The target is a YcfA family protein from the Patescibacteria group, possibly just one domain of it.

Target sequence: MTKREKRLRKLFRNPKTVSFKELDSVLRSFKFEVRQPRSGSSHYVYTKGEIQVSVPFKRPYVKEVYVKRVLELIGGENSEEKS

Starting nanobody, numbered sequentially along the chain: QVKLQESGGGLVQPGGSLRLSCASSVPLSSLEYMGWYRQAPGKQRELVAGIFLSGSTEYADSVKGRFTISRDDAKNTVFLQMNSLTTEDTAVYYCNALMIEGGELYFYWGQGTQVTVSS

In silico complex, binder last:
């Protein structure tokens, strides 16, 4: 089991205990490019093609809503549009 | 590639029960998660219930205590037992599966089965 697989499983199984570093590592492993926060902001902006997600830095864990949003974005093609 | 086939939808009276089935073309042990979503006319698709590979379950607040998700690994099938149905449960129900393999995350969806609660 790869390191990326272990991280994905953690994000999916335990979204309330995901550190910013863990979420960042997952996003980078899926080829998202990160832009540093502007002055006074805690939000990191991740982009891949047309996809963009803003994730605020927070310790010890990022809010669950951002973890779930990232999983939805990296989950690939979603069949809901086809059905 | 995972194929999901729902069955068990239909017309039922308020207060009645239905059991939905979702057959998977692959062993359930290869899937991180299976779940049920529903979409009523004019509404967004919403989570109903899900079951993780670990056996842990999750439910939407609106169905807690009335619906039960379960799995049968020998049949490659996940079930949704729906009790005490109301007209608010009327929707198309979709089976969903998530696979984590080779460092990738895959979502699969069934075609949906109609559930109609009406007197």
């Amino acid at each position: 089991m790869t390191k990326r697989e272990k991280r994905l499983r953690k994000l999916f199984r335990n979204p309330k205990t995901v550190s910013f570093k863990e979420l960042d590592s997952v996003l980078r492993s899926f080829k998202f490019e990160v832009r540093q926060p502007r002055s006074g902001s805690s939000h990191y902006v991740y982009t891949k093609g047309e996809i963009q997600v803003s994730v605020p830095f927070k310790r010890p864990y990022v809010k669950e809503v951002y973890v779930k949003r990232v999983l939805e974005l990296i989950g690939g093609e979603n069949s809901e549009e086809k059905s | 590639q995972v194929k999901l086939q729902e069955s068990g939808g239909g017309l039922v009276q308020p207060g009645g029960s239905l059991r939905l089935s979702c057959a998977s073309s692959v062993p359930l042990s290869s899937l991180e998660y299976m779940g049920w979503y529903r979409q009523a006319p004019g509404k967004q698709r919403e989570l109903v219930a899900g079951i993780f590979l670990s056996g842990s379950t999750e439910y939407a607040d609106s169905v807690k205590g009335r619906f039960t998700i379960s799995r049968d690994d020998a049949k490659n099938t996940v079930f949704l037992q729906m009790n005490s149905l109301t007209t608010e449960d009327t929707a198309v129900y979709y089976c969903n599966a998530l696979m984590i393999e080779g460092g990738e995350l895959y979502f699969y969806w069934g075609q949906g089965t109609q559930v109609t609660v009406s007197s």

All the structures and binding outcomes we discuss are computed predictions, and none is a measurement.

We begin with F52R and F107S. In the starting nanobody, F52 in CDR2 rests on target F12, and F107 in CDR3 lies against target G75. The predicted effect is neutral, so the starting design remains the running best. S107 touches target G75 and S79 and forms backbone-to-backbone hydrogen bonds with target N78 and E80. R52 hydrogen-bonds to the backbone of target F12, but gives up the ring packing and brings a positive charge near target K68. Gains and losses may simply cancel.

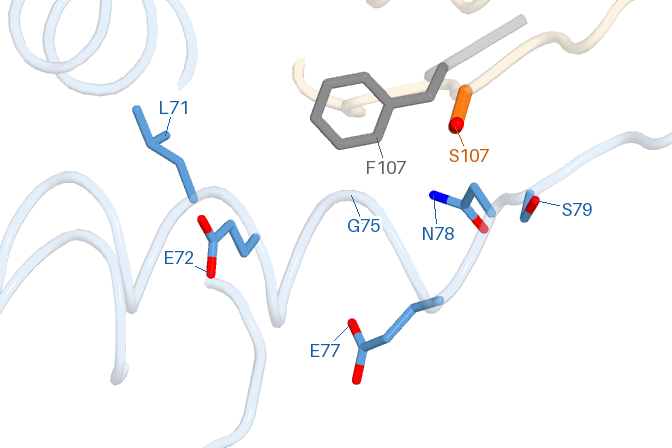
F107S near target G75, N78 and S79, with the old side chain in gray, the new one in orange and target residues in blue. Dashes in these pictures mark polar contacts in a single prediction; only those that persist from model to model count as bonds in the text.

Next, F107S is paired with L98A, at a CDR3 position that touches target F12. This variant is predicted to strengthen binding greatly, and it becomes the running best, carrying both substitutions forward. A98 still touches target F12, and S107 makes the same backbone bonds as before. The nanobody's I100 and L105 again reach target F12, suggesting that a small residue at 107 lets CDR3 settle differently. The advantage over the previous variant could come from keeping F52, from adding A98, or both.

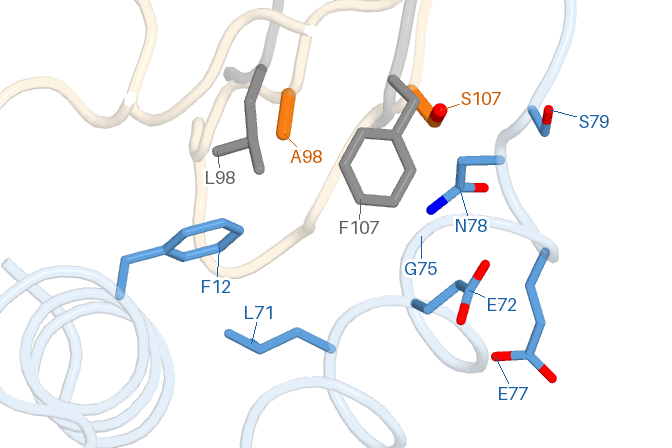
F107S and L98A with target F12, G75, N78 and S79.

Now take E32L and F52V. E32, in CDR1, forms salt bridges with target R9 and R13, and both it and F52 contact target F12. The predicted effect is strongly negative, and no reliable binding pose emerges. Leucine cannot pair with the arginines, and valine offers much less surface than a phenyl ring, so either loss could be responsible.

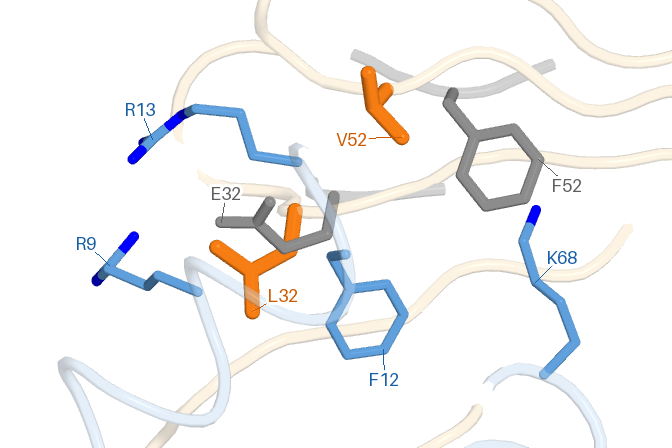
E32L and F52V beside target R9, F12 and R13.

We move along CDR3 with G102M, G103A, L105Y and Y106W. G102 grazes target E5, the backbone of G103 bonds to target R4, and Y106 rests on target N78. L105 sits among target F12, L71, I74 and G75, with a backbone bond to N78. Together, the substitutions are predicted to weaken binding sharply. M102 finds no stable partner, A103 keeps its bond, W106 adds target E80, and Y105 adds target F30 and a bond to the backbone of L71. These contacts do not explain the drop, though tyrosine may suit that hydrophobic site poorly.

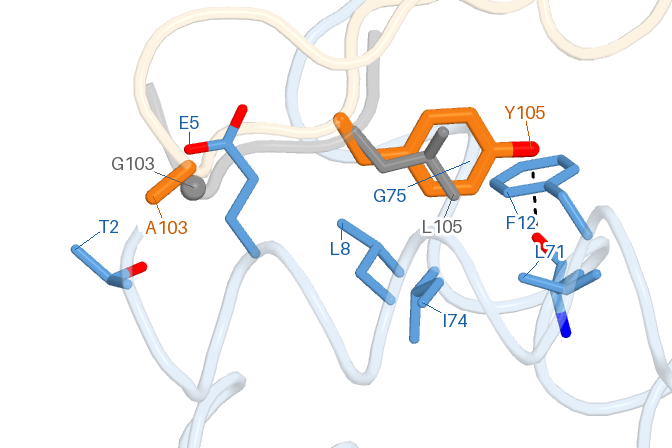
L105Y and G103A with target E5, L8, F12, L71 and I74.

What about G102P with Y106L? The glycine only brushes target E5, while the tyrosine lies against target N78. Here the predicted effect is large and negative, and the nanobody cannot be placed with confidence. Proline restricts the backbone where glycine leaves it free, which could distort the loop, and leucine lacks the flat ring that lay on the asparagine.

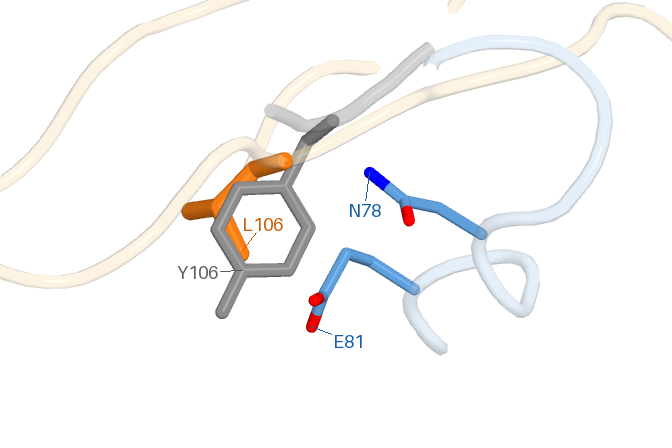
Y106L near target N78 and E81.

The next variant carries A98L and S107W. A98 touches target F12, while S107 touches target G75 and S79 and pairs with the backbone of target N78 and E80. Binding is predicted to weaken substantially. L98 keeps its contact, and W107 lies on target F12 and G75 without the backbone pairing. The nanobody's I100 and L105 lose target F12, and L105 loses its bond to target N78. This resembles the starting interface, so a bulky ring at 107 probably obstructs the newer arrangement.

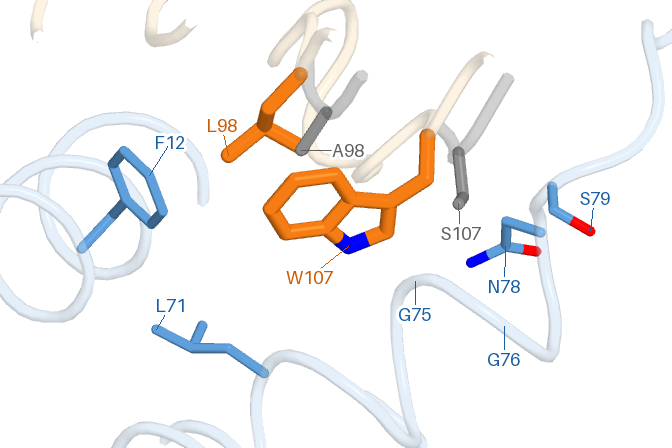
S107W and A98L with target F12, G75, N78 and S79.

Consider E104Q and Y106H, where E104 forms a salt bridge with target R4 and Y106 contacts target N78. The pair has a strongly negative predicted effect. Q104 only skims target R4 and its neighbors, H106 hardly reaches target N78, and the nanobody's S107 loses its backbone bond to that residue. Glutamine has nearly the shape of glutamate, so the missing charge is a plausible cause, although the smaller ring at 106 may contribute.

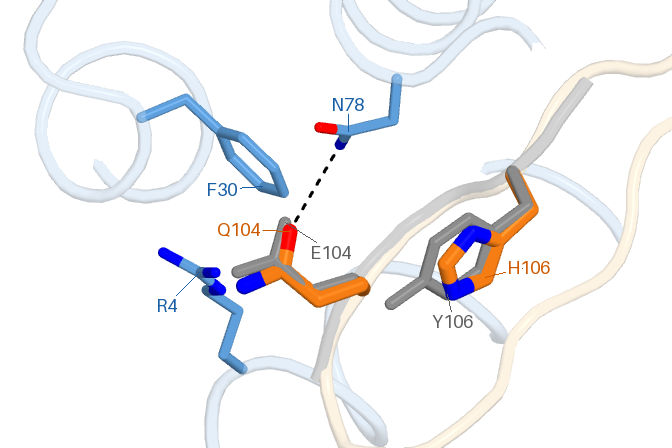
E104Q and Y106H beside target R4, F30 and N78.

With L105M and Y106D, we change the leucine lying among target F12, L71, I74 and G75, along with the tyrosine on target N78. The variant is predicted to weaken binding considerably, and it yields no dependable pose. Methionine is hydrophobic but more flexible than leucine. Aspartate removes a ring and puts negative charge near a glutamate-rich stretch of the target, so we cannot blame methionine alone.

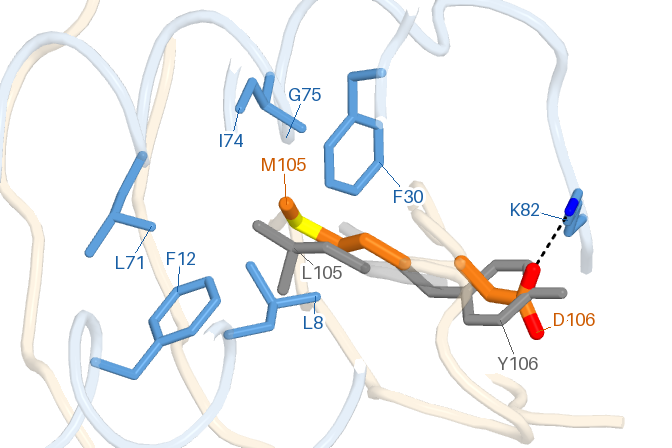
L105M and Y106D with target L8, F12, L71, I74 and K82.

Now we combine F52Y and L53T in CDR2 with G102D and L105T in CDR3. F52 contacts target F12, L53 and G102 graze target R13 and E5 respectively, and L105 occupies its hydrophobic site. The predicted effect is again strongly negative, with the pose left unresolved. Threonine may be too short and polar to replace L105, and an aspartate at 102 could repel target E5.

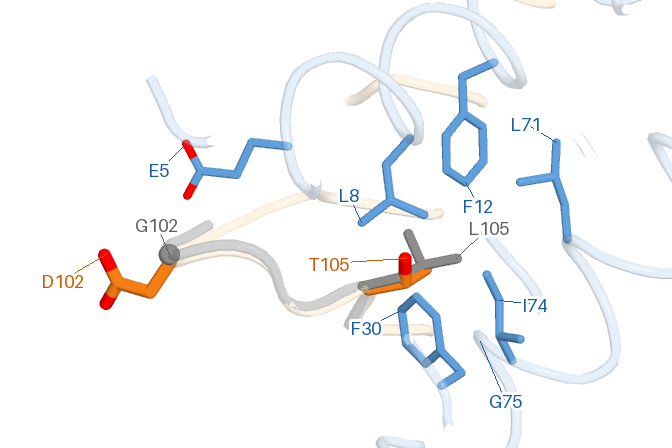
L105T and G102D with target E5, L8, F12, L71 and I74.

F52Y appears again, this time with A98Y. Both of the old residues touch target F12. This combination is predicted to strengthen binding, and both tyrosines pass into the new running best. Y52 stays on target F12, Y98 spans target F12 and G75, and the nanobody's framework residue Y37 gains a hydrogen bond to target E72. Broader coverage of this surface may explain the gain, though neither substitution is isolated. Position 98 evidently need not be small, and F52Y alone is unlikely to explain the previous result.

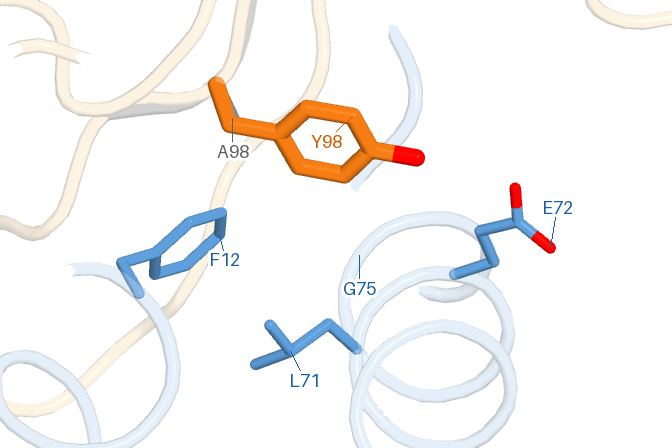
A98Y near target F12, L71, E72 and G75.

From this design we try Y52E, I100V, E101D and L105D. Y52 rests on target F12, I100 contacts target E5, L8, R9 and F12, and E101 brushes target E5. L105 now touches target L8 as well as its earlier partners. The predicted effect is negative and large, and no convincing complex forms in the model. The likeliest problem is putting carboxylates at 52 and 105, where they would have to shed water to face hydrophobic side chains.

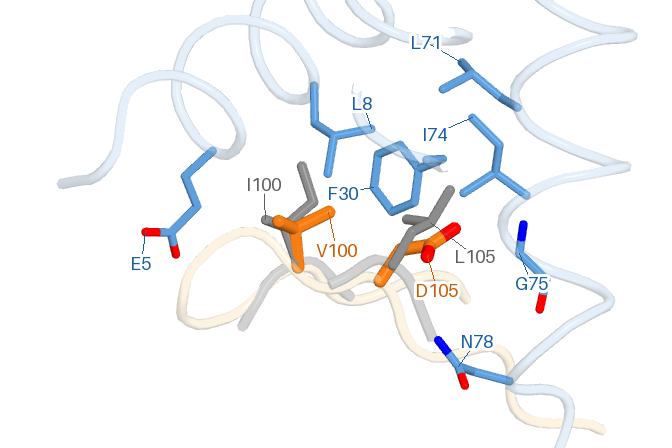
L105D and I100V, laid onto the earlier design's pose, with target E5, L8, L71 and I74.

Next come G103R and L105P. Both old residues make backbone hydrogen bonds, G103 to target R4 and L105 to target N78, and the leucine also supplies hydrophobic packing. These substitutions are predicted to weaken binding severely, leaving the pose uncertain. Proline has no backbone NH and cannot reach as far as leucine, while the new arginine could be repelled by target R4.

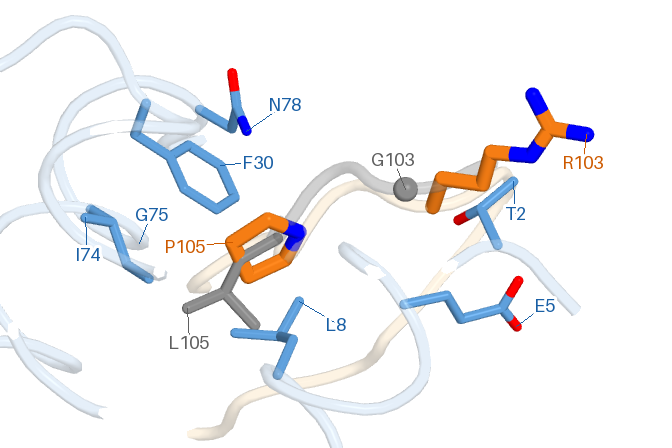
G103R and L105P with target E5, L8, I74 and N78.

We turn to Y106N and S107R. Y106 lies on target N78, and S107 touches target G75 while pairing with the backbone of target N78 and E80. The predicted effect is negative. R107 gains a salt bridge with target E72 but loses the backbone pairing, N106 scarcely touches target N78, and the nanobody's W109 loses its backbone bond to target E80. The new salt bridge apparently cannot make up for loosening this stretch of the interface.

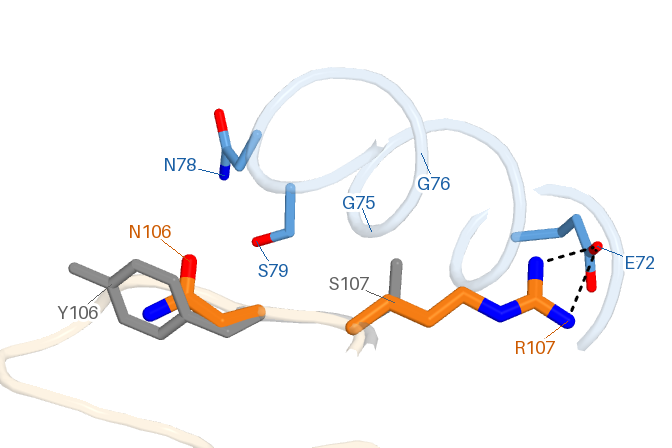
S107R and Y106N with target E72, G75, N78 and S79.

Now consider E32N and L105F. E32 pairs with target R9 and R13, and L105 nestles among target L8, F12, L71, I74 and G75. Binding is predicted to weaken greatly, and no trustworthy pose is found. Asparagine is polar but cannot form salt bridges, and phenylalanine is hydrophobic but may be the wrong shape for the leucine's site. Either could account for the result.

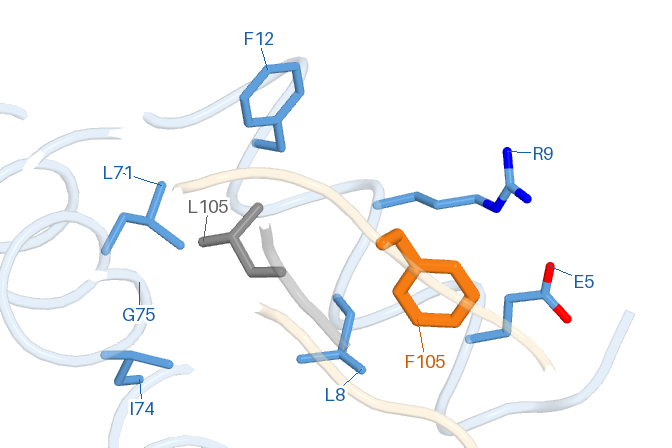
L105F among target L8, F12, L71, I74 and G75.

Another variant combines I100V, L105Y, S107T and Y108H. I100 and L105 both contact target L8 and F12, S107 pairs with the target's backbone, and Y108 rests on target E80. Its predicted effect is strongly negative, with no clear placement on the target. Valine shortens one hydrophobic contact, tyrosine may crowd another, and threonine adds a branch close to the paired backbones. We cannot separate these effects from that of H108.

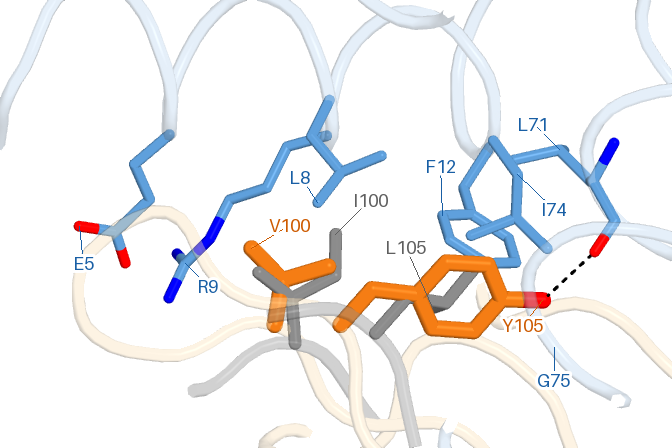
L105Y and I100V with target L8, R9, F12, L71 and I74.

We also try Y98M, E101F, G103A and Y106F. Y98 covers target F12 and G75, E101 grazes target E5, G103 bonds to target R4, and Y106 lies on target N78. The predicted effect is positive, and all four substitutions enter the running best. M98 contacts target F12 and E72, and the nanobody's Y37 now packs against that glutamate too. A103 and F106 keep their predecessors' contacts, F101 has no lasting partner, and S107 loses its backbone bond to target N78. The contacts explain the gain only partly, but closer packing around target E72 or removing an acid near target E5 may help.

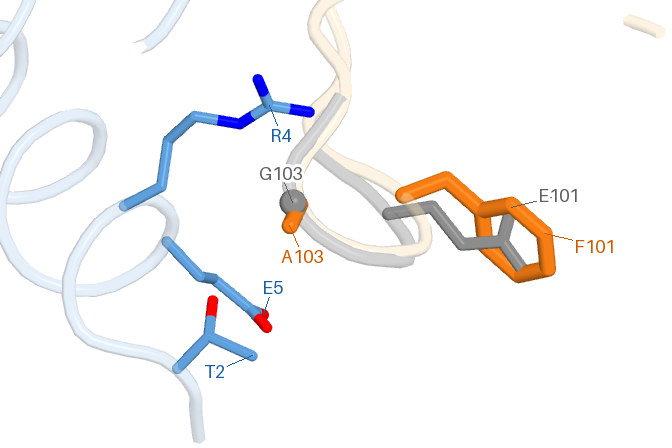
G103A and E101F near target T2, R4 and E5.

That variant is the best overall. It has a confidently modelled interface and is predicted to bind far more strongly than the start, from which it differs by F52Y, L98M, E101F, G103A, Y106F and F107S.

Final sequence: QVKLQESGGGLVQPGGSLRLSCASSVPLSSLEYMGWYRQAPGKQRELVAGIYLSGSTEYADSVKGRFTISRDDAKNTVFLQMNSLTTEDTAVYYCNAMMIFGAELFSYWGQGTQVTVSS

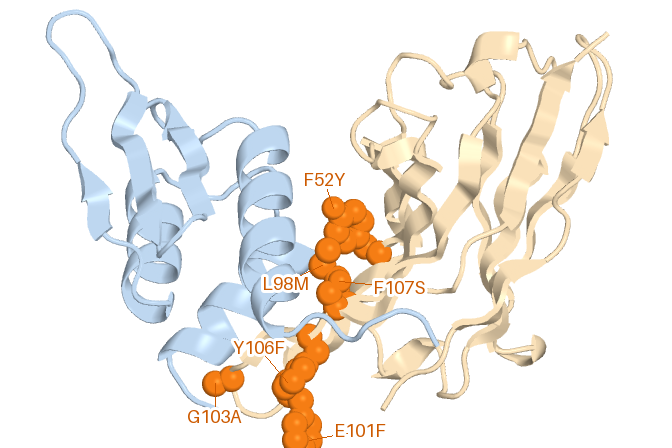
The whole final complex, with the target in pale blue, the nanobody in pale orange and side chains that differ from the start as orange spheres.

So what does this target want? Since the substitutions come in groups, our lessons about single positions are inferences. The predictions favor hydrophobic coverage of the helical surface formed by target L8, F12, L71, I74 and G75. In the nanobody, that means leucine at 105, isoleucine at 100, an aromatic ring at 52, and methionine or tyrosine at 98. They also favor glutamates at 32 and 104, facing target R9 and R13 on one side and R4 on the other. Framework Y37 adds hydrogen bonds to target K68 and E72.

Along target N78 to E80, the predictions favor tyrosine or phenylalanine at nanobody position 106 and a small serine at 107, which allows backbone pairing. Glycine or alanine serves at 103, and glycine is the safest choice at 102. They argue against bulk at 107, against neutralizing either anchoring glutamate, and against placing charge on the hydrophobic surface. Most consistently, they argue against replacing L105: every variant that does so is predicted to weaken binding greatly.